# Reading mutations in a minibinder against a HicB-like antitoxin

The target is the HicB-like antitoxin of toxin-antitoxin system domain-containing protein.

Target sequence: MRNYIGLIHKDAESDYGVSFPDFSGVVTAGADLDDARAMAEEALALHIEGLVEDGEAIPEPSSLEVVMSDAENRDCVAILVAVKTEAKRAIRVNVTLPEGVLKQIDAFAEAHGLTRSGFLARAATHEIERANDGHDAYAESRLSALGTSSKNV

Starting binder sequence: SARFTFYRRVSPEAARRFRRLLGERLRRLDPGVTERDGIYRARVDGYLIVIRVEYDPRKQELHVILRAPEQIPEFVAATILATLAALN

Predicted starting complex, target first:
């Protein structure tokens, strides 16, 4: 679990807006402070899931001292927003692929708004999950035929 | 590529208006824009952008996720923000 700084900002006529110094692409707001915190937690969690899906690194949390040293943040209220980051950070790897296969991967990724690494991670995860589901189904079928549960084989 | 996540509480009527307005504004950027199941696909300056729009009527939450290359024109994100602002 990690905590990131959320910056709450409000004009007299606006909702409570929340931005994240460590994540330029996350925008949310709430009608009151409790709502703004709840919206911030959900928005950040969704965004981080998307970064992981894309194969992008999750930024390290900035310290309060660094964040508040920026004059543009001086009028904001800082809160801590918790997110589960049990996921692995993105690790750079080198792979070699046949040229024709790589062209197909890049064409598909572009057409679907994915990065090359994002598509590869999705495809690999899906194939692994499919293989595990098929293995489990086969094992259960064999165990049923023998009159035992999967746990007693 | 860049990912933007816009997360707002809006009424069901506002969510329907958002989708209509977004479609109209994206069509000005790319007349060939397509929409299926809340996923908008458009080409801006030769780059594919994908916008996923989801609405949870129980929580009254509108989720907008933009995927685009890092070089996207800033006006795509601004178009989404302007469309959200038009709901108020």
């Amino acid at each position: 679990m990690r905590n990131y700084i959320g910056l709450i900002h409000k004009d007299a006529e606006s909702d409570y807006g929340v931005s994240f110094p460590d994540f330029s692409g996350v925008v949310t707001a709430g009608a009151d402070l409790d709502d703004a915190r709840a919206m911030a937690e959900e928005a950040l969690a969704l965004h981080i899931e998307g970064l992981v899906e894309d194969g992008e690194a999750i930024p390290e949390p900035s310290s309060l001292e660094v964040v508040m040293s920026d004059a543009e943040n001086r009028d904001c209220v800082a809160i801590l927003v918790a997110v589960k980051t049990e996921a692995k950070r993105a690790i750079r790897v080198n792979v070699t692929l046949p040229e024709g296969v790589l062209k197909q991967i890049d064409a598909f990724a572009e057409a679907h708004g994915l990065t090359r690494s994002g598509f590869l991670a999705r495809a690999a995860t899906h194939e692994i999950e499919r293989a595990n589901d098929g293995h489990d189904a086969y094992a259960e079928s064999r165990l049923s035929a023998l009159g035992t549960s999967s746990k007693n084989v | 590529s860049a990912r933007f996540t816009f997360y707002r509480r809006v009424s069901p009527e506002a969510a329907r208006r958002f989708r209509r307005l977004l479609g109209e504004r994206l069509r000005r950027l790319d007349p060939g824009v397509t929409e299926r199941d809340g996923i908008y696909r458009a080409r801006v300056d030769g780059y594919l952008i994908v916008i996923r729009v989801e609405y949870d009527p129980r929580k009254q939450e509108l989720h907008v996720i933009l995927r685009a290359p890092e070089q996207i024109p800033e006006f795509v994100a601004a178009t989404i923000l302007a469309t959200l602002a038009a709901l108020n």

Every structure and binding outcome here is predicted by computation, and none has been measured.

## S1M/R67P

With S1M/R67P, the candidate ranks far lower than the starting design, which remains the current lead. Binder S1 only grazes target E56, while binder R67, on strand 5, forms a salt bridge with target D54. The mutant has no reliable placement, so its contacts are unknown. Proline removes a charge and fits poorly in strands, making it the likelier cause, although the mutations are not tested separately.

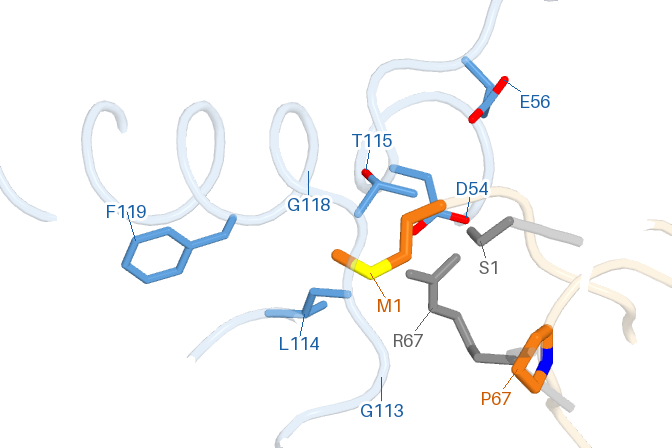
S1M/R67P laid onto the lead's pose near target D54, E56 and G113, with old side chains gray, new ones orange and target residues blue. Here and below, any dashes link polar atoms that lie close in one sampled model; only those that persist from model to model count as bonds in the text.

## S1F/R3H

S1F/R3H is predicted to weaken binding greatly. Binder R3, on strand 1, lies against target H47 and G50, hydrogen-bonds to the G50 backbone and pairs with target D54. Histidine is shorter and mostly neutral, so it probably cannot do the same work. The model settles on no clear pose, leaving the effect of the bulky F1 uncertain.

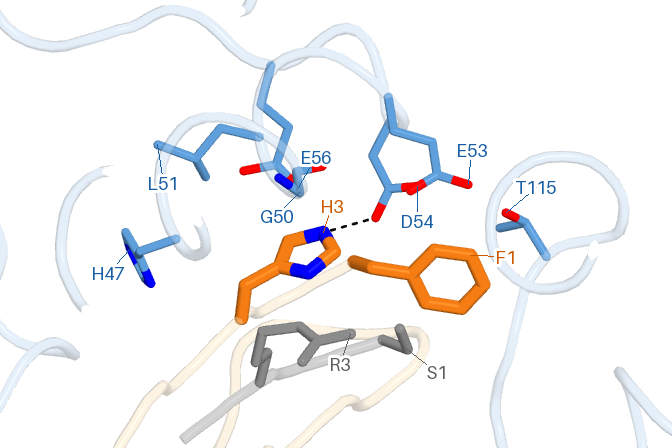
S1F/R3H beside target H47, G50, D54 and E56.

## R9E/R67E

The modelled interaction gets much weaker with R9E/R67E. In the current lead, binder R9 and R67 form salt bridges with target D35 and D54, respectively. Reversing their charges would set acid against acid, a plausible reason why this candidate cannot be placed with confidence.

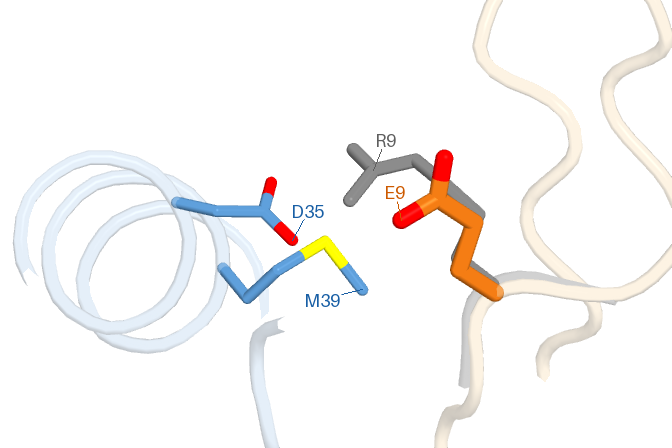
R9E laid onto the lead's pose, next to target D35 and M39.

## R9G/L48V

R9G/L48V ranks far below the current lead. Glycine removes the side chain that pairs with target D35 and may also loosen strand 1. Binder L48 has no lasting contact with the target, so any effect of valine there is probably indirect. No dependable pose emerges to help separate these explanations.

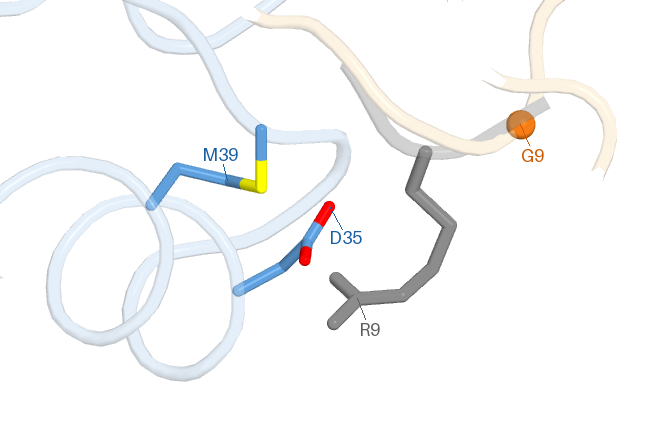
R9G with target D35 and M39.

## R9K/I65Q

Predicted affinity decreases with R9K/I65Q. Lysine keeps the positive charge facing target D35, but has less reach and different hydrogen-bonding geometry. Binder I65 rests on target L46, a hydrophobic partner that polar glutamine should suit less well. Either mutation could be responsible, and the new binding arrangement is unresolved.

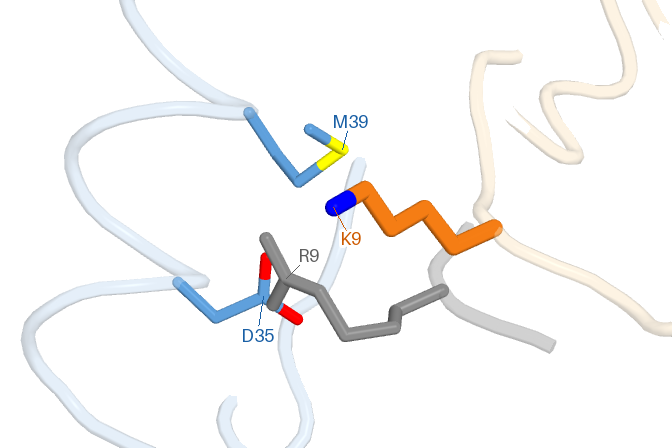
R9K alongside target D35 and M39.

## T5H/R9G

Under T5H/R9G, the modelled interface deteriorates sharply. Binder T5 makes backbone hydrogen bonds with target G25 and V27, as neighbouring strands do in a sheet. It also nestles against target L46 and H47 and hydrogen-bonds to the latter. A histidine ring may crowd this spot, but there is no trustworthy pose, and losing the R9 salt bridge to target D35 could also explain the drop.

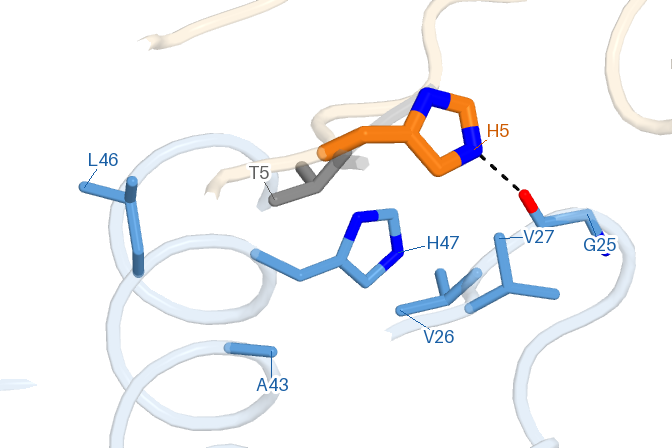
T5H among target G25, V27, L46 and H47.

## F4Y/K59R

F4Y/K59R ranks higher and becomes the current lead. Both positions keep their partners: binder Y4 lies over target G25 as phenylalanine did, and binder R59 retains the salt bridge with target E42. Elsewhere, binder R8 now touches target T28, and binder R41 meets target A111. A subtle improvement in fit is possible, but the contacts do not reveal which mutation helps.

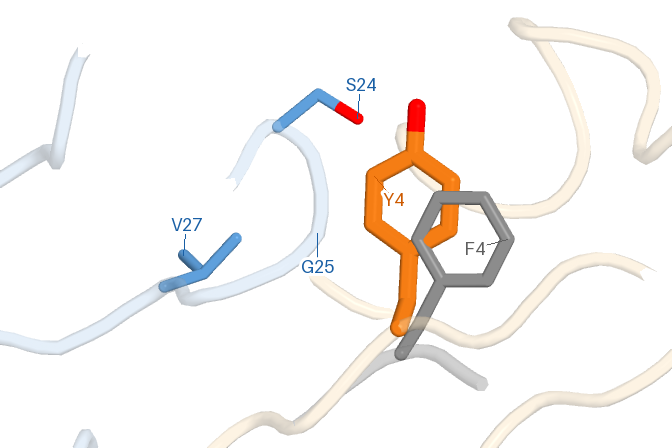
F4Y near target S24, G25 and V27.

## Y7V/R41Q

Adding Y7V/R41Q makes the modelled interaction much stronger, and both mutations are carried forward. Binder Y7 spreads across target M39, E42, A43 and L46. Of these, valine touches only A43, while keeping the backbone hydrogen bonds to target V27 and T28. Binder Q41 gives up the contact with target A111, and binder E61 comes to rest against target M39 and E42.

The gain thus comes with less contact at the mutated positions. Valine is compact and favors strands, so it may let the binder sit more comfortably against the target helix, though R41Q could share the credit.

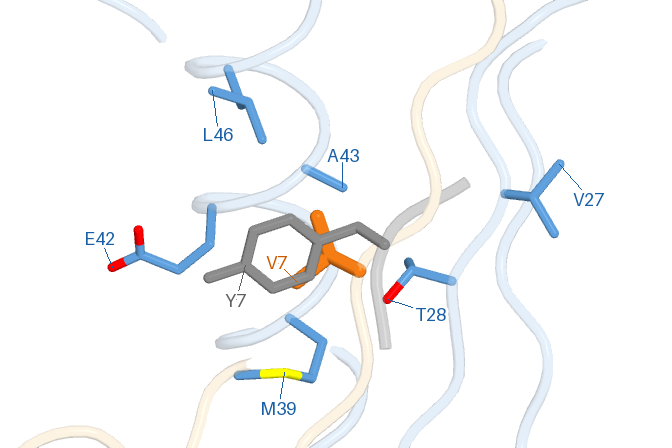
Y7V with target V27, T28, M39, E42, A43 and L46.

## F6W/E61H

F6W/E61H leaves predicted affinity about the same and is not kept. Binder W6 covers target V27, as F6 does. Binder H61 replaces an acid close to target E42 with a hydrogen-bond partner, which looks favorable, and some contacts appear elsewhere. However, binder V7 loses its backbone hydrogen bond with target V27, so gains and losses may cancel.

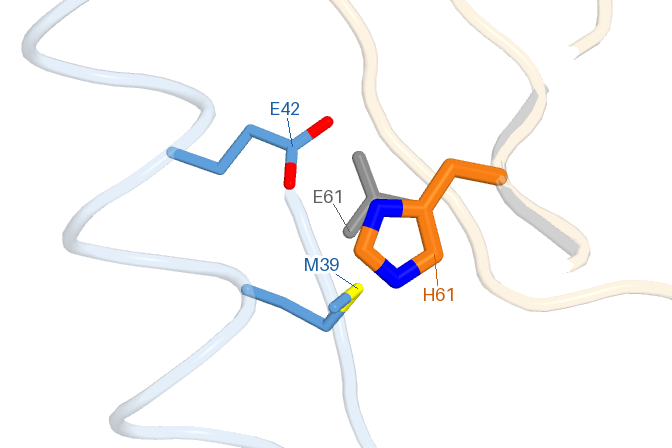
E61H near target M39 and E42, with the old binder laid onto the new pose.

## E61R

On its own, E61R is predicted to strengthen binding, giving a new current lead. Arginine keeps the packing against target M39 and E42 and turns a like-charge encounter with E42 into a salt bridge. Binder V7 and H63 also gain contact with that glutamate. Here the credit belongs to a single mutation, and the likely reason is a long side chain that supplies both packing and a complementary charge.

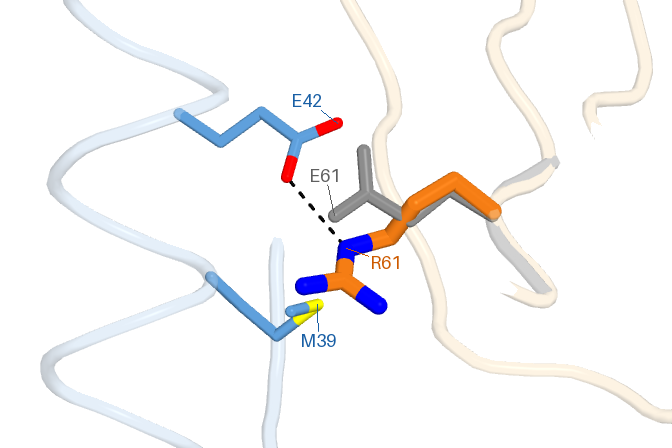
E61R beside target M39 and E42, with the old binder laid onto the new pose.

## E54W/R61F

The E54W/R61F candidate ranks about level with the current lead, which stays in place. Binder position 54 trades a salt bridge with target R122 for tryptophan packing on target L46. Binder F61 still lies against target M39 and E42 but cannot form a salt bridge. Added packing may offset the lost charge pairs, so arginine at 61 is not indispensable in this combination.

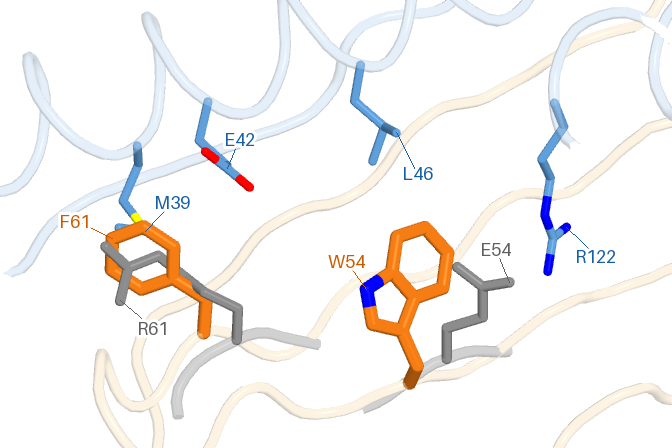
E54W/R61F with target M39, E42, L46 and R122.

## R3D/I39L

Predicted affinity falls steeply with R3D/I39L. In the current lead, binder R3 pairs with target E53 and D54 and lies along target H47 and G50. Aspartate loses all of this and brings a negative charge close to target D54 and E56. Binder L39 touches target H112 just as isoleucine does, which points to the charge reversal as the likelier cause.

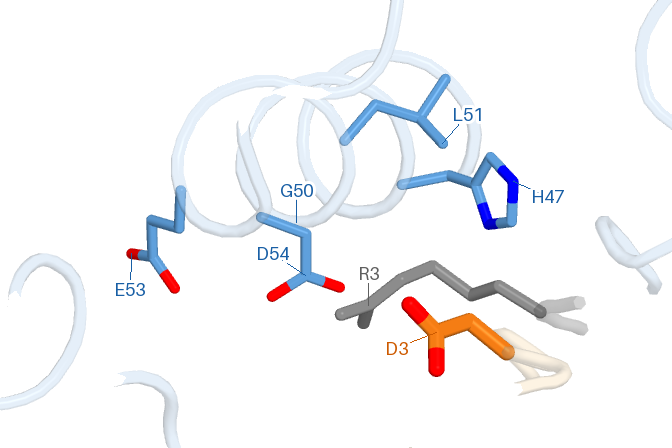
R3D near target H47, G50, E53 and D54.

## T5Q/I65Y

T5Q/I65Y makes the modelled interface deteriorate markedly. Binder Q5 preserves the backbone pairing but loses the hydrogen bond to target H47 and the packing on target L46. Binder Y65 also loses hold of L46, and farther away, binder R59 no longer pairs with target E42. Both replacements are larger, suggesting that extra bulk here disturbs the fit along the target helix.

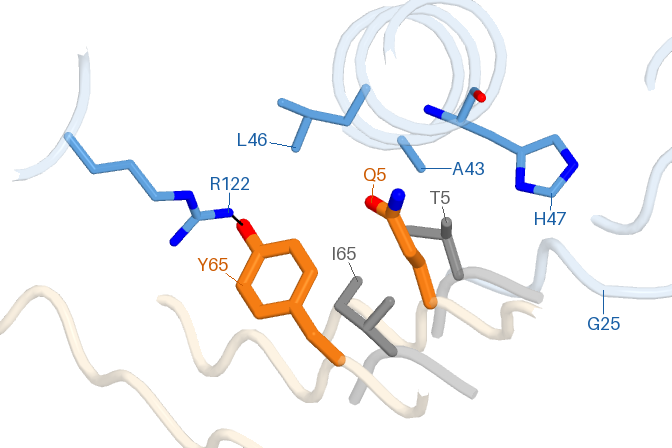
T5Q/I65Y among target G25, A43, L46 and H47.

## R52G/R59D

With R52G/R59D, the modelled interaction gets weaker. Binder R52 hydrogen-bonds to the backbone of target H112, despite sitting near the like-charged target R122, and binder R59 pairs with target E42. Neither replacement keeps a stable contact. Any relief from repulsion near R122 is apparently too small to repay these losses.

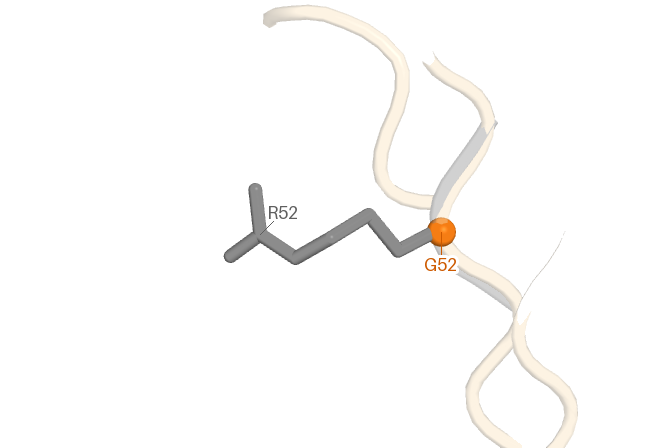
R52G, with the old binder laid onto the new pose and no target residue near enough to draw.

## R36L/L81I

R36L/L81I barely changes the ranking and is not carried forward. Binder position 36 does not engage the target with either side chain. On binder helix 2, I81 packs against target V27, which leucine only brushes. That closer contact brings no evident benefit in this pair.

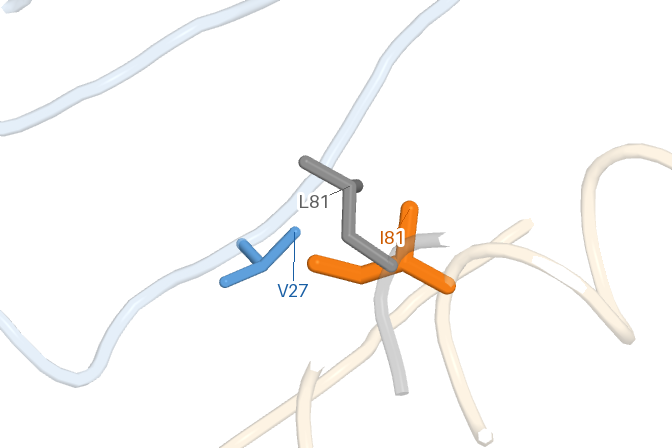
L81I next to target V27.

## R52D/H63I

R52D/H63I is predicted to weaken binding. Binder D52 exchanges the hydrogen bond to target H112 for a salt bridge with target R142. Binder I63 stays against target L46 but cannot reproduce histidine's hydrogen bond to target E42. The pose also shifts: binder V7 loses its backbone pairing with target V27, and binder T5 leaves target L46. The new salt bridge seems insufficient to make up for this disruption.

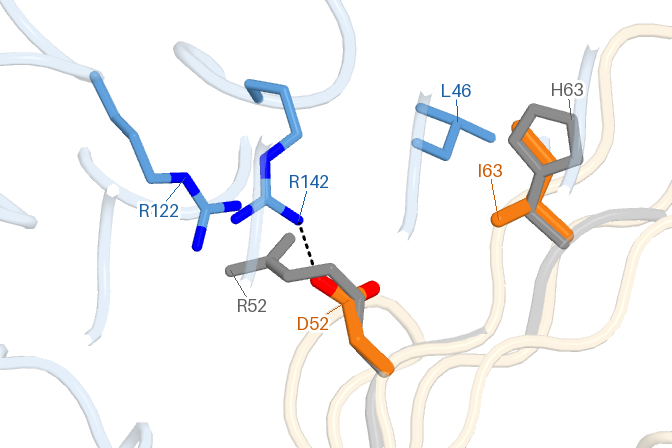
R52D/H63I with target L46, R122 and R142, the old binder laid onto the new pose.

## R36E/I65V

Predicted affinity holds roughly steady with R36E/I65V, and the current lead is retained. Binder position 36 again has no persistent partner. Binder V65 only skims target L46, where isoleucine packs against it, so a slightly smaller hydrophobic side chain appears tolerable here.

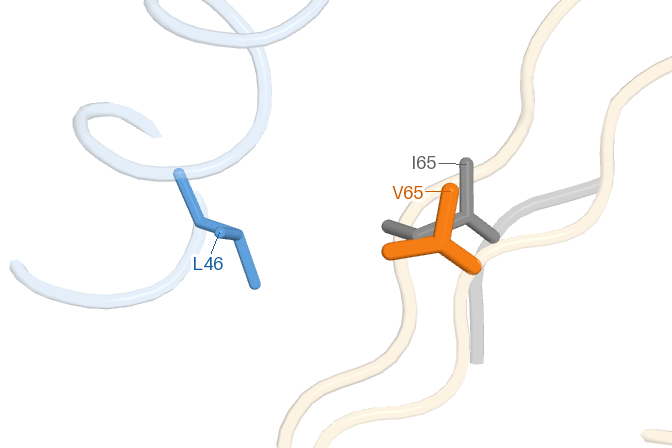
I65V beside target L46.

## F6I/E13R

F6I/E13R ranks much the same as the current lead and is not adopted. Binder I6 keeps only faint contact with target V27, while binder position 13, on helix 1, has no regular target contact before or after. Together with the F6W candidate, this suggests that position 6 accepts hydrophobic side chains of different sizes.

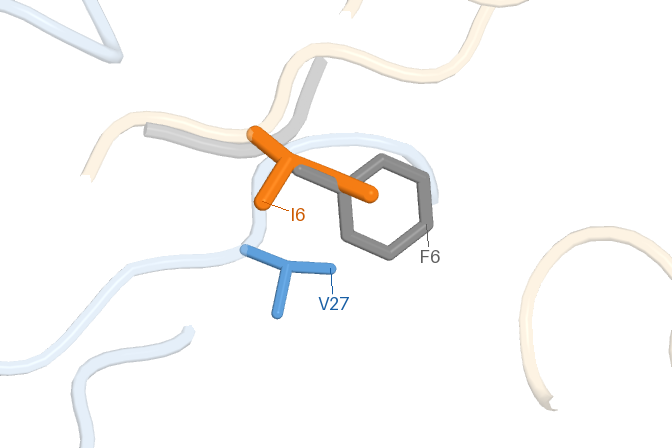
F6I with target V27.

## F4Y/Y7V/R41Q/K59R/E61R

The best design overall carries F4Y/Y7V/R41Q/K59R/E61R. It ranks far higher than the start, and its interface is predicted with confidence.

Final binder sequence: SARYTFVRRVSPEAARRFRRLLGERLRRLDPGVTERDGIYQARVDGYLIVIRVEYDPRRQRLHVILRAPEQIPEFVAATILATLAALN

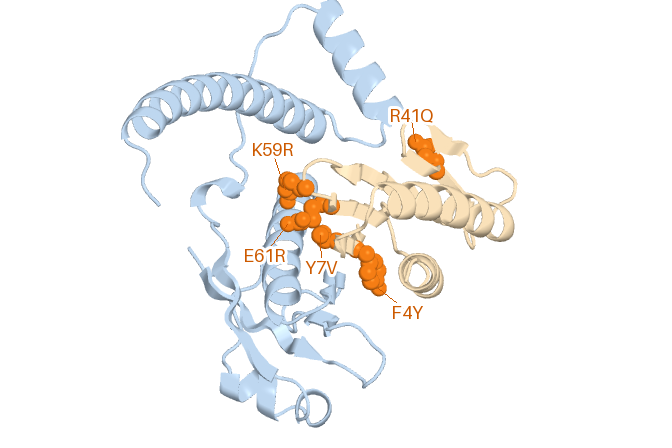
The final complex, with the target pale blue, the binder pale orange and side chains that differ from the start as orange spheres.

## What this target wants from a binder

The predictions favor a binder whose strand 1 pairs with the target backbone at G25 and V27, through binder positions 5 and 7. Compact, branched side chains appear to suit both: threonine at 5 hydrogen-bonds to target H47, and valine at 7 fits against target A43. Nearby, binder Y4 covers target G25, and position 6 tolerates several hydrophobic residues.

Around this strand, the predictions favor positive charges facing the target's acids. Binder R3 meets target E53 and D54, binder R9 meets target D35, and binder R59 and R61 meet target E42. Only E61R is tested alone, and phenylalanine there does about as well when accompanied by E54W. Target L46 is best served by modest hydrophobic packing from isoleucine or valine at binder position 65, alongside binder H63, which also hydrogen-bonds to target E42. At the edge, binder R52 and R67 hydrogen-bond to the target backbone at H112 and G113.

The lower-ranked candidates all carry paired mutations, so the cautions are inferences. They argue against replacing the arginines at binder positions 3, 9, 52, 59 and 67, especially with acids facing other acids. They also disfavor proline or glycine in the contacting strands, larger side chains at position 5, and polar or bulky ones at 65.